# A minibinder against Paramecium protein-disulfide reductase

Target, protein-disulfide reductase from Paramecium: MDNNFFGDTFVNKNGPCKIKLSDMKVIVLYFCASWCPPCVNFTPTLVEFYNDVNLETKQLEIIWVSQEESESQFKKYLEEMPWPAIPHNDKRIQQLVDKYEIKGIPTVTVLRKNGDVAKKNGKQDILKEGEGAYNLWEQLVNSE

Starting binder: GEKRVVYQTENYIVELEYDEEEEEYLLSLYTKGKKHILFISEEGDIEEQAKEMLESYEEYLKQ

Predicted complex (target, then binder):
Amino acid sequence: MDNNFFGDTFVNKNGPCKIKLSDMKVIVLYFCASWCPPCVNFTPTLVEFYNDVNLETKQLEIIWVSQEESESQFKKYLEEMPWPAIPHNDKRIQQLVDKYEIKGIPTVTVLRKNGDVAKKNGKQDILKEGEGAYNLWEQLVNSE
Amino acid sequence: GEKRVVYQTENYIVELEYDEEEEEYLLSLYTKGKKHILFISEEGDIEEQAKEMLESYEEYLKQ
Repeated sequence: MDNNFFGDTFVNKNGPCKIKLSDMKVIVLYFCASWCPPCVNFTPTLVEFYNDVNLETKQLEIIWVSQEESESQFKKYLEEMPWPAIPHNDKRIQQLVDKYEIKGIPTVTVLRKNGDVAKKNGKQDILKEGEGAYNLWEQLVNSE
Repeated sequence: GEKRVVYQTENYIVELEYDEEEEEYLLSLYTKGKKHILFISEEGDIEEQAKEMLESYEEYLKQ
């Protein structure tokens, strides 16, 4: 996937950042917000999954598509995330929600290299299979 | 899916819908007649989840 597929403006907990999607085997959008109890309960599990899958080599990228109501709440929750986010109030947030037809949160959308959906919501894959969810997703995105 | 109100206060309405395509329950929070927020519900007591969702959202707005 081209590094600029989602644009060129991103932030992480350390400030503005660049993302490198062309080297990633699997790319995921994470739709969530800190006001959502299911999201608060799930995010630590996703952090562990992300760190485990990327332990030896970075092969999975997650981009947080935030549903926070304010900049300060966005920045606060971003501190708990090891992945980049689309900045708060960026028009890409609603564009991605509409494009991928996101109906609820938390949602873990797994993407093919061309931006098509490989898995609409991979949350249950992680809860059921742990790290095995990554192997499932890698097969899905390569099978075209 | 068919939508129904499962919890309501003076300022908020929580609706439940079953998403046939995703095979999941969705809780929608409405504020002053506008649909703003959707949650994917988990197994368990739906009314309790709706109350928890609304309480969490109200606390969040006080920040």

All structures and binding effects here are computed and would need experiments to confirm them.

## 1. p.Ser41Trp

The binder's loop residue Ser41 has no steady target contact. The p.Ser41Trp variant, set against the starting design, is predicted to be an equivalent binder. Tryptophan finds no lasting partner either, so the starting design remains the baseline.

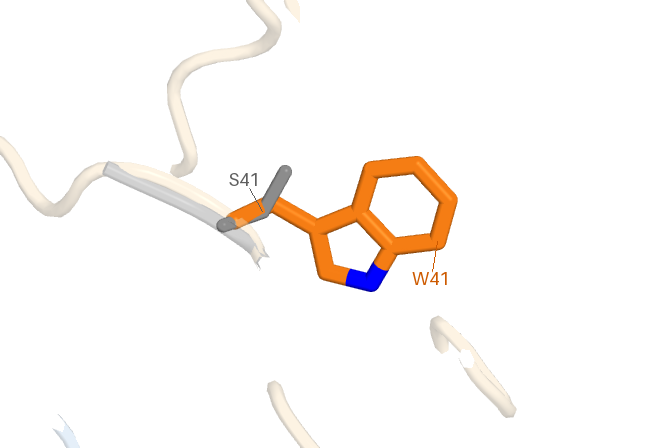
Close-up of p.Ser41Trp, with the old side chain gray and the new one orange; target residues, blue in these close-ups, are too distant to appear. In every panel, a dashed line is a polar contact in that particular model; the text counts only contacts that most of the models share.

## 2. p.Phe39Tyr and p.Tyr60Phe

Binder Phe39, on strand 4, rests against target Trp35 and Cys36. Tyr60, on helix 1, packs against target Trp35, Glu69 and Gln73 and hydrogen-bonds to Glu68, Glu69 and Gln73. Carrying both swaps, the binder forms a weaker predicted interaction than the baseline. No reliable pose emerges, and neither the added hydroxyl nor the removed one can be singled out.

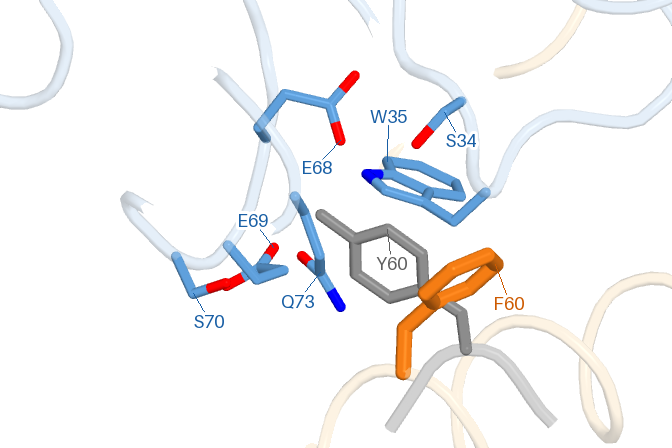
p.Tyr60Phe beside target Trp35, Glu68, Glu69 and Gln73.

## 3. p.Ile40Leu and p.Glu42Asp

In the binder's loop, Ile40 touches target Gly104 and pairs backbones with Ile105, while Glu42 touches target Pro38 and forms a salt bridge with Lys123. After these swaps, the binder shows predicted parity with the baseline, which stays. Both positions lose steady contact, but binder Glu24, His36 and Ile37 pick up target Lys123, Trp35 and Lys103 respectively, perhaps compensating.

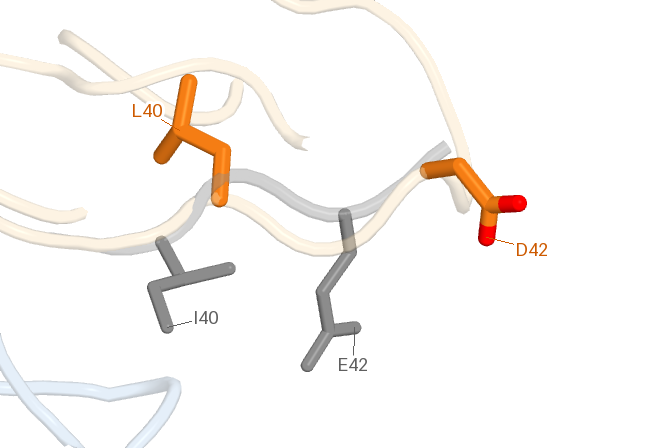
p.Ile40Leu and p.Glu42Asp, with the old binder laid onto the new pose and no target residue near enough to draw.

## 4. p.Ile37Arg

Binder Ile37, on strand 4, lies against target Trp35. The p.Ile37Arg variant is predicted to be a stronger binder and becomes the baseline. Arg37 packs along target Lys103 and pairs backbones with Ile105, while binder Glu24 gains a salt bridge to target Lys123. Since Ile40 originally made that pairing, the strand appears to have shifted into a register that suits a long, polar side chain here.

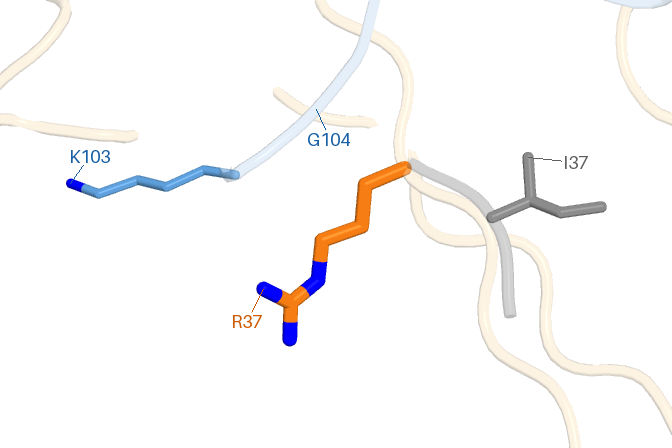
p.Ile37Arg near target Lys103 and Gly104, with the old binder laid onto the new pose.

## 5. p.Leu26Trp

Binder Leu26, on strand 3, only grazes target Lys103 and Gly104. Carrying p.Leu26Trp, the binder forms a weaker modelled interaction than the baseline. Tryptophan packs on Lys103, but the salt bridges from binder Glu21 and Glu24 to target Lys120 and Lys123 disappear. The bulky ring may nudge the sheet away from those lysines.

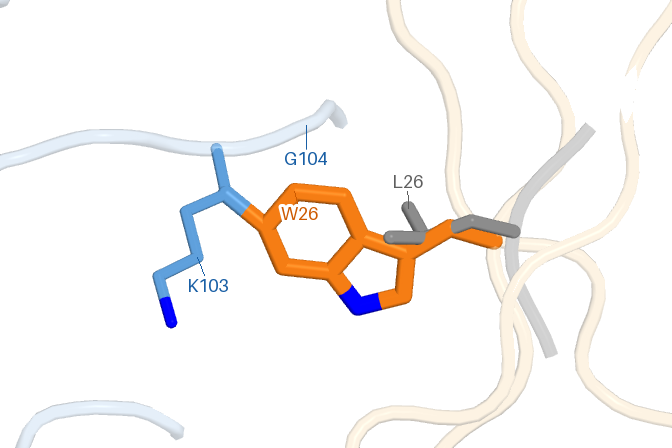
p.Leu26Trp beside target Lys103 and Gly104.

## 6. p.Leu26Met and p.Met53Arg

Binder Leu26 skims target Lys103 and Gly104, and Met53, on helix 1, skims target Pro37. After these swaps, the binder shows a large predicted loss in affinity, with no dependable pose. A charge beside the nonpolar proline could be costly, but the two effects cannot be separated.

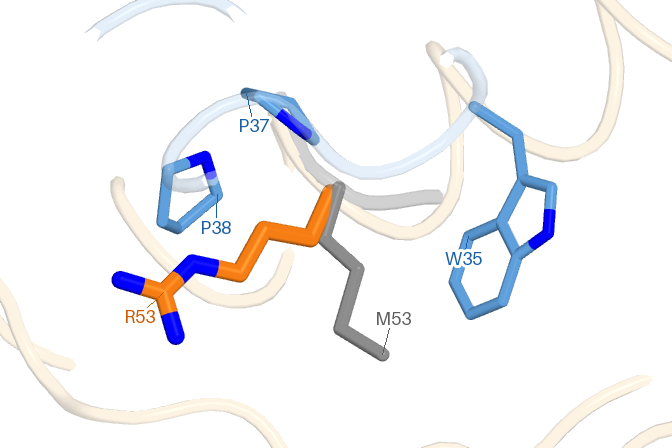
p.Met53Arg beside target Trp35, Pro37 and Pro38.

## 7. p.Glu52Asp and p.Tyr60Phe

Binder Glu52, on helix 1, leans on target Pro37, while Tyr60 bonds to target Glu68, Glu69 and Gln73. This variant is predicted to be a weaker binder than the baseline. Asp52 loses its hold, Phe60 packs on target Ser34, Trp35 and Gln73 without hydrogen bonds, and binder Ser56 loses its bond to the Trp35 backbone. Either swap could contribute.

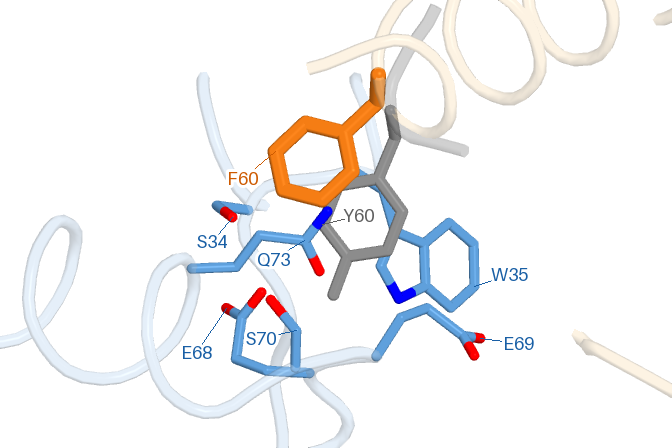
p.Tyr60Phe among target Ser34, Trp35, Glu68, Glu69 and Gln73.

## 8. p.Tyr57Asn

Binder Tyr57, on helix 1, packs against target Trp35 and Glu69 and hydrogen-bonds to the latter. Carrying p.Tyr57Asn, the binder forms a far weaker computed interaction. Asparagine touches Trp35 and bonds to its backbone but misses Glu69. Binder Ser56 loses its Trp35 bond and Pro37 contact, and Tyr60 its Glu68 bond, suggesting that the long aromatic side chain seats the whole helix.

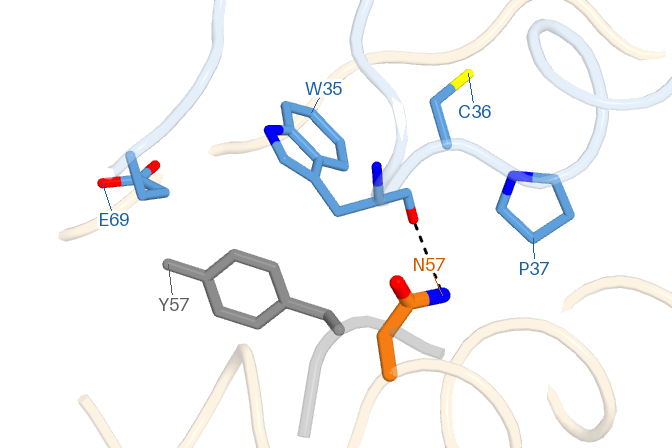
p.Tyr57Asn beside target Trp35, Pro37 and Glu69.

## 9. p.Met53Phe

Binder Met53 sits at the fringe of target Pro37. After p.Met53Phe, the binder shows predicted parity with the baseline, which stays. The new ring packs on target Trp35, but this contact apparently adds little here.

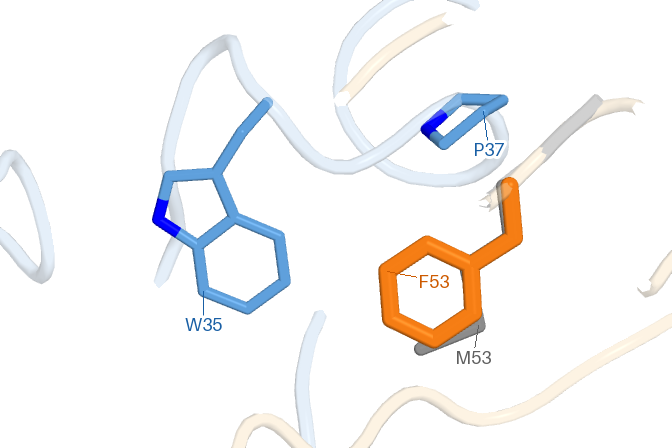
p.Met53Phe beside target Trp35 and Pro37.

## 10. p.Leu38Val

Binder Leu38, on strand 4, packs against target Trp35, Cys36, Pro38 and Ile105. The p.Leu38Val variant is predicted to be a far stronger binder and becomes the baseline. Valine keeps these contacts except Ile105, so added contact cannot explain the gain. Its compact, beta-branched side chain favors strands and may fit this nonpolar patch with less strain.

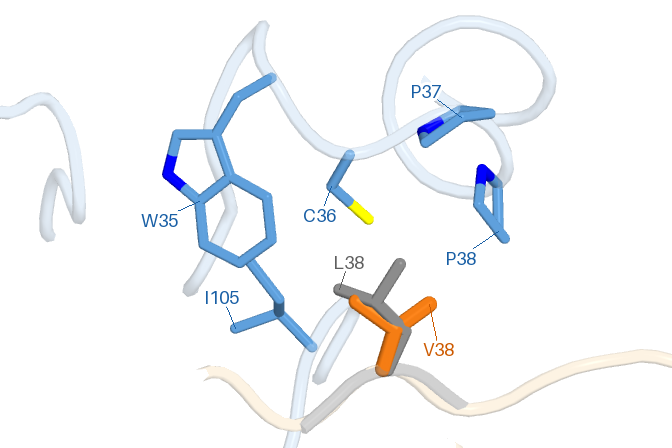
p.Leu38Val among target Trp35, Cys36, Pro38 and Ile105.

## 11. p.Tyr60Asn

Binder Tyr60 spans target Trp35, Glu68, Glu69 and Gln73. Carrying p.Tyr60Asn, the binder forms a weaker predicted interaction than the baseline. Asparagine bonds to target Ser34 and Gln73 and still packs on Trp35 and Gln73, but reaches neither glutamate. New contacts from binder Lys34 and Leu61 to target Glu69, and Met53 to Pro37, fall short of compensating. The site probably favors tyrosine's combined ring and hydroxyl.

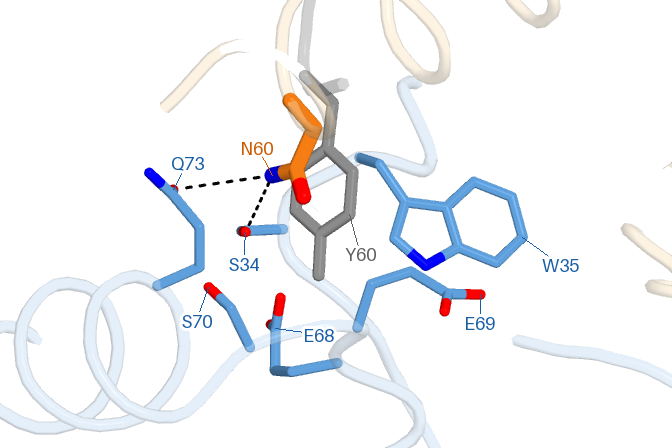
p.Tyr60Asn among target Ser34, Trp35, Glu68, Glu69 and Gln73.

## 12. p.Glu52Ile

Binder Glu52 rests on target Pro37. After p.Glu52Ile, the binder shows a predicted loss in affinity. Isoleucine hardly reaches the proline despite being more hydrophobic. As the earlier aspartate also lost this contact, glutamate's length may be what matters.

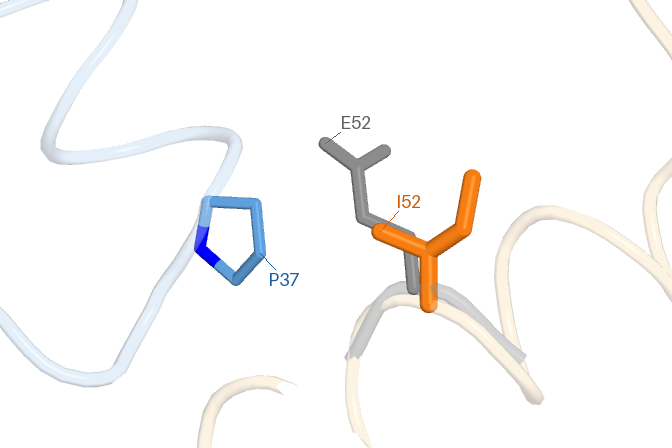
p.Glu52Ile beside target Pro37.

## 13. p.Ser41Trp and p.Met53Phe

Binder Ser41 still lacks a steady partner, and Met53 brushes target Trp35 and Pro37. This variant is predicted to be a stronger binder and becomes the baseline. Trp41 covers target Pro37 and Pro38, and Phe53 packs on Trp35. Binder Arg37 gains packing on target Lys103, while Asp19 loses its salt bridge there and Val38 leaves Trp35. Each swap was neutral alone on an earlier baseline, so the gain may reflect their cooperation or the intervening changes to strand 4.

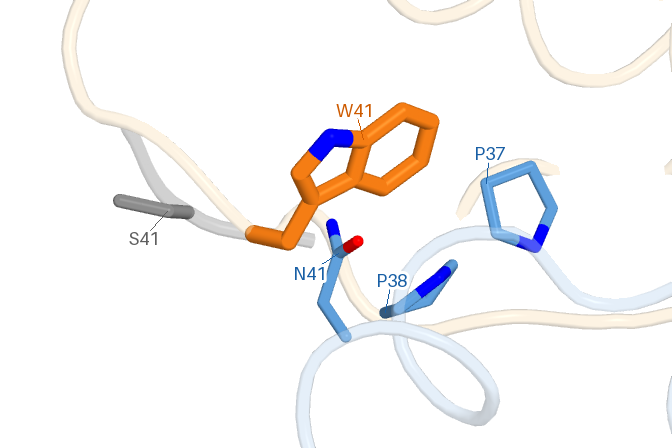
p.Ser41Trp beside target Pro37, Pro38 and Asn41.

## 14. p.Arg37Phe

Binder Arg37 packs on target Lys103, hydrogen-bonds to its backbone and pairs backbones with Ile105. Carrying p.Arg37Phe, the binder forms a far weaker modelled interaction. Phenylalanine preserves the packing and pairing, and binder Val38 regains target Trp35, but the bond to Lys103 vanishes. Arginine's polar tip, which the original isoleucine also lacked, is probably important.

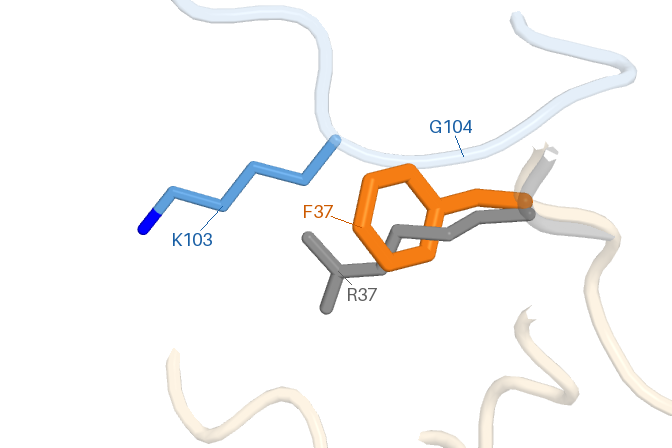
p.Arg37Phe beside target Lys103 and Gly104.

## 15. p.Val38Gly

Binder Val38 nestles against target Cys36 and Pro38. After p.Val38Gly, the binder shows a large predicted loss in affinity. Glycine only brushes target Cys36 and Ile105, and binder Trp41 loses Pro37, although Glu22 gains contact with target Lys120. Removing the side chain likely leaves a cavity and loosens the strand.

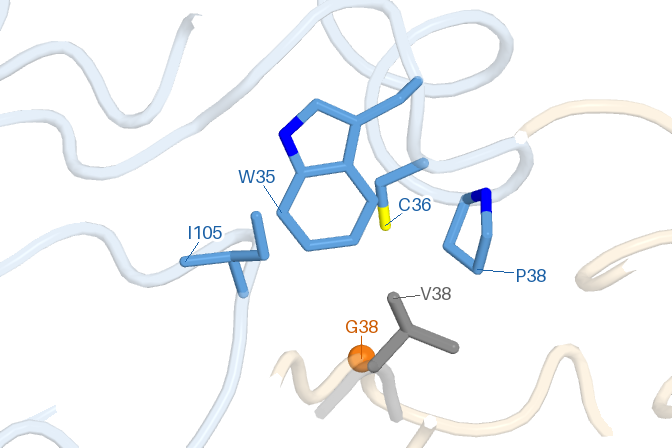
p.Val38Gly among target Trp35, Cys36, Pro38 and Ile105.

## 16. p.Phe39Trp

Binder Phe39 now lies on target Gly104 and Ile105, pairing backbones with the latter. The p.Phe39Trp variant is predicted to be an equivalent binder, and the baseline stays. Tryptophan keeps the pairing, packs from target Lys103 through Pro106, and adds hydrogen bonds to Thr107 and the Gly104 and Pro106 backbones. Binder Asp19 and Leu26 also engage Lys103. Why these extra contacts bring no gain is unclear.

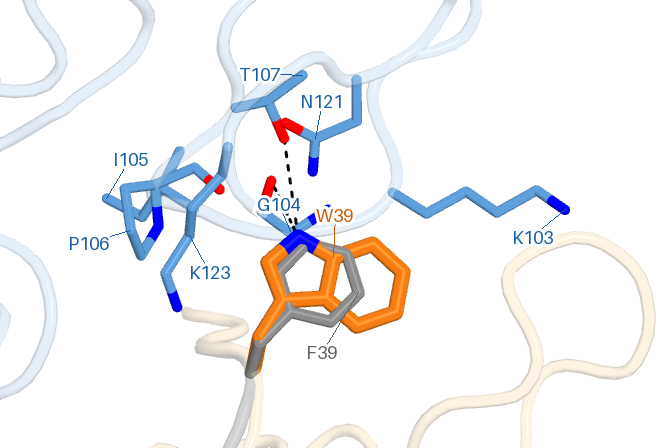
p.Phe39Trp beside target Lys103, Gly104, Ile105, Pro106 and Thr107.

## 17. p.Val38Gly and p.Phe39Arg

Binder Val38 packs on target Cys36 and Pro38, and Phe39 on Gly104 and Ile105. Carrying both swaps, the binder forms a far weaker predicted interaction. Gly38 makes only glancing contacts, and Arg39 moves to target Pro38. Both backbone pairings with Ile105 vanish, as do binder Arg37's bond to Lys103 and Trp41's contact with Pro37. Glycine alone was already very costly, so arginine's share is uncertain.

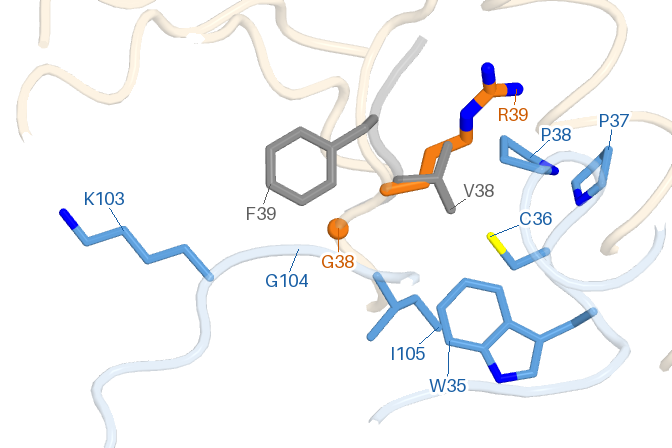
p.Val38Gly and p.Phe39Arg near target Cys36, Pro38, Gly104 and Ile105.

## 18. p.Ser56Ala

Binder Ser56, on helix 1, bonds to the target's Trp35 backbone and touches Pro37. After p.Ser56Ala, the binder shows predicted parity with the baseline, which stays. Alanine keeps only the proline contact, but binder Val38, Phe53 and Tyr60 gain packing on target Trp35, Pro37 and Ser34 respectively, perhaps offsetting the lost bond.

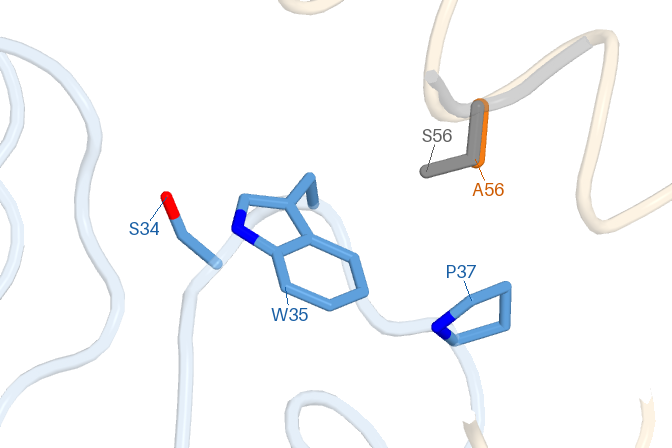
p.Ser56Ala beside target Ser34, Trp35 and Pro37.

## What the target wants

The best design is variant 13, carrying p.Ile37Arg, p.Leu38Val, p.Ser41Trp and p.Met53Phe. It has a confidently modelled interface and is predicted to bind far more strongly than the starting design.

Final binder: GEKRVVYQTENYIVELEYDEEEEEYLLSLYTKGKKHRVFIWEEGDIEEQAKEFLESYEEYLKQ

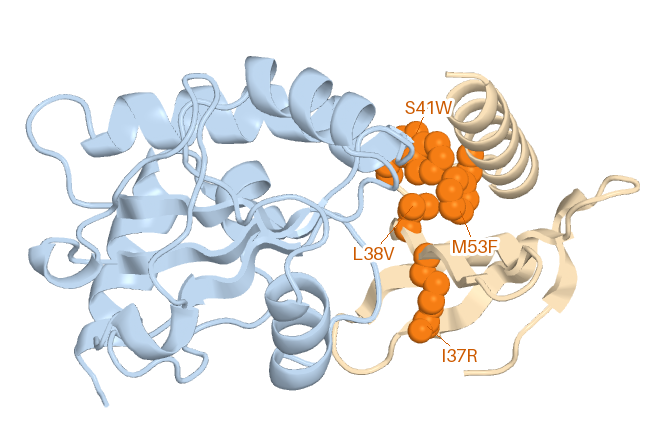
The final complex, with the target pale blue, the binder pale orange and side chains that differ from the start as orange spheres.

The predictions favor a binder strand paired with the backbone of target Ile105. Along it, position 37 does best with arginine, which can bond to the target's Lys103 backbone, and position 38 with compact valine against target Cys36 and Pro38. Either phenylalanine or tryptophan serves at 39.

Around target Trp35 and its neighboring prolines, the predictions favor aromatic cover from binder Trp41 and Phe53 together, glutamate's reach at 52, and a small residue at 56. Tyrosines at binder positions 57 and 60 link Trp35 to the polar patch of target Glu68, Glu69 and Gln73. At the rim, binder Glu21 and Glu24 meet target Lys120 and Lys123.

The predictions argue against phenylalanine at binder position 37, glycine at 38, tryptophan at 26, isoleucine at 52, and shortening either tyrosine to asparagine. Extra contacts alone do not ensure a predicted gain.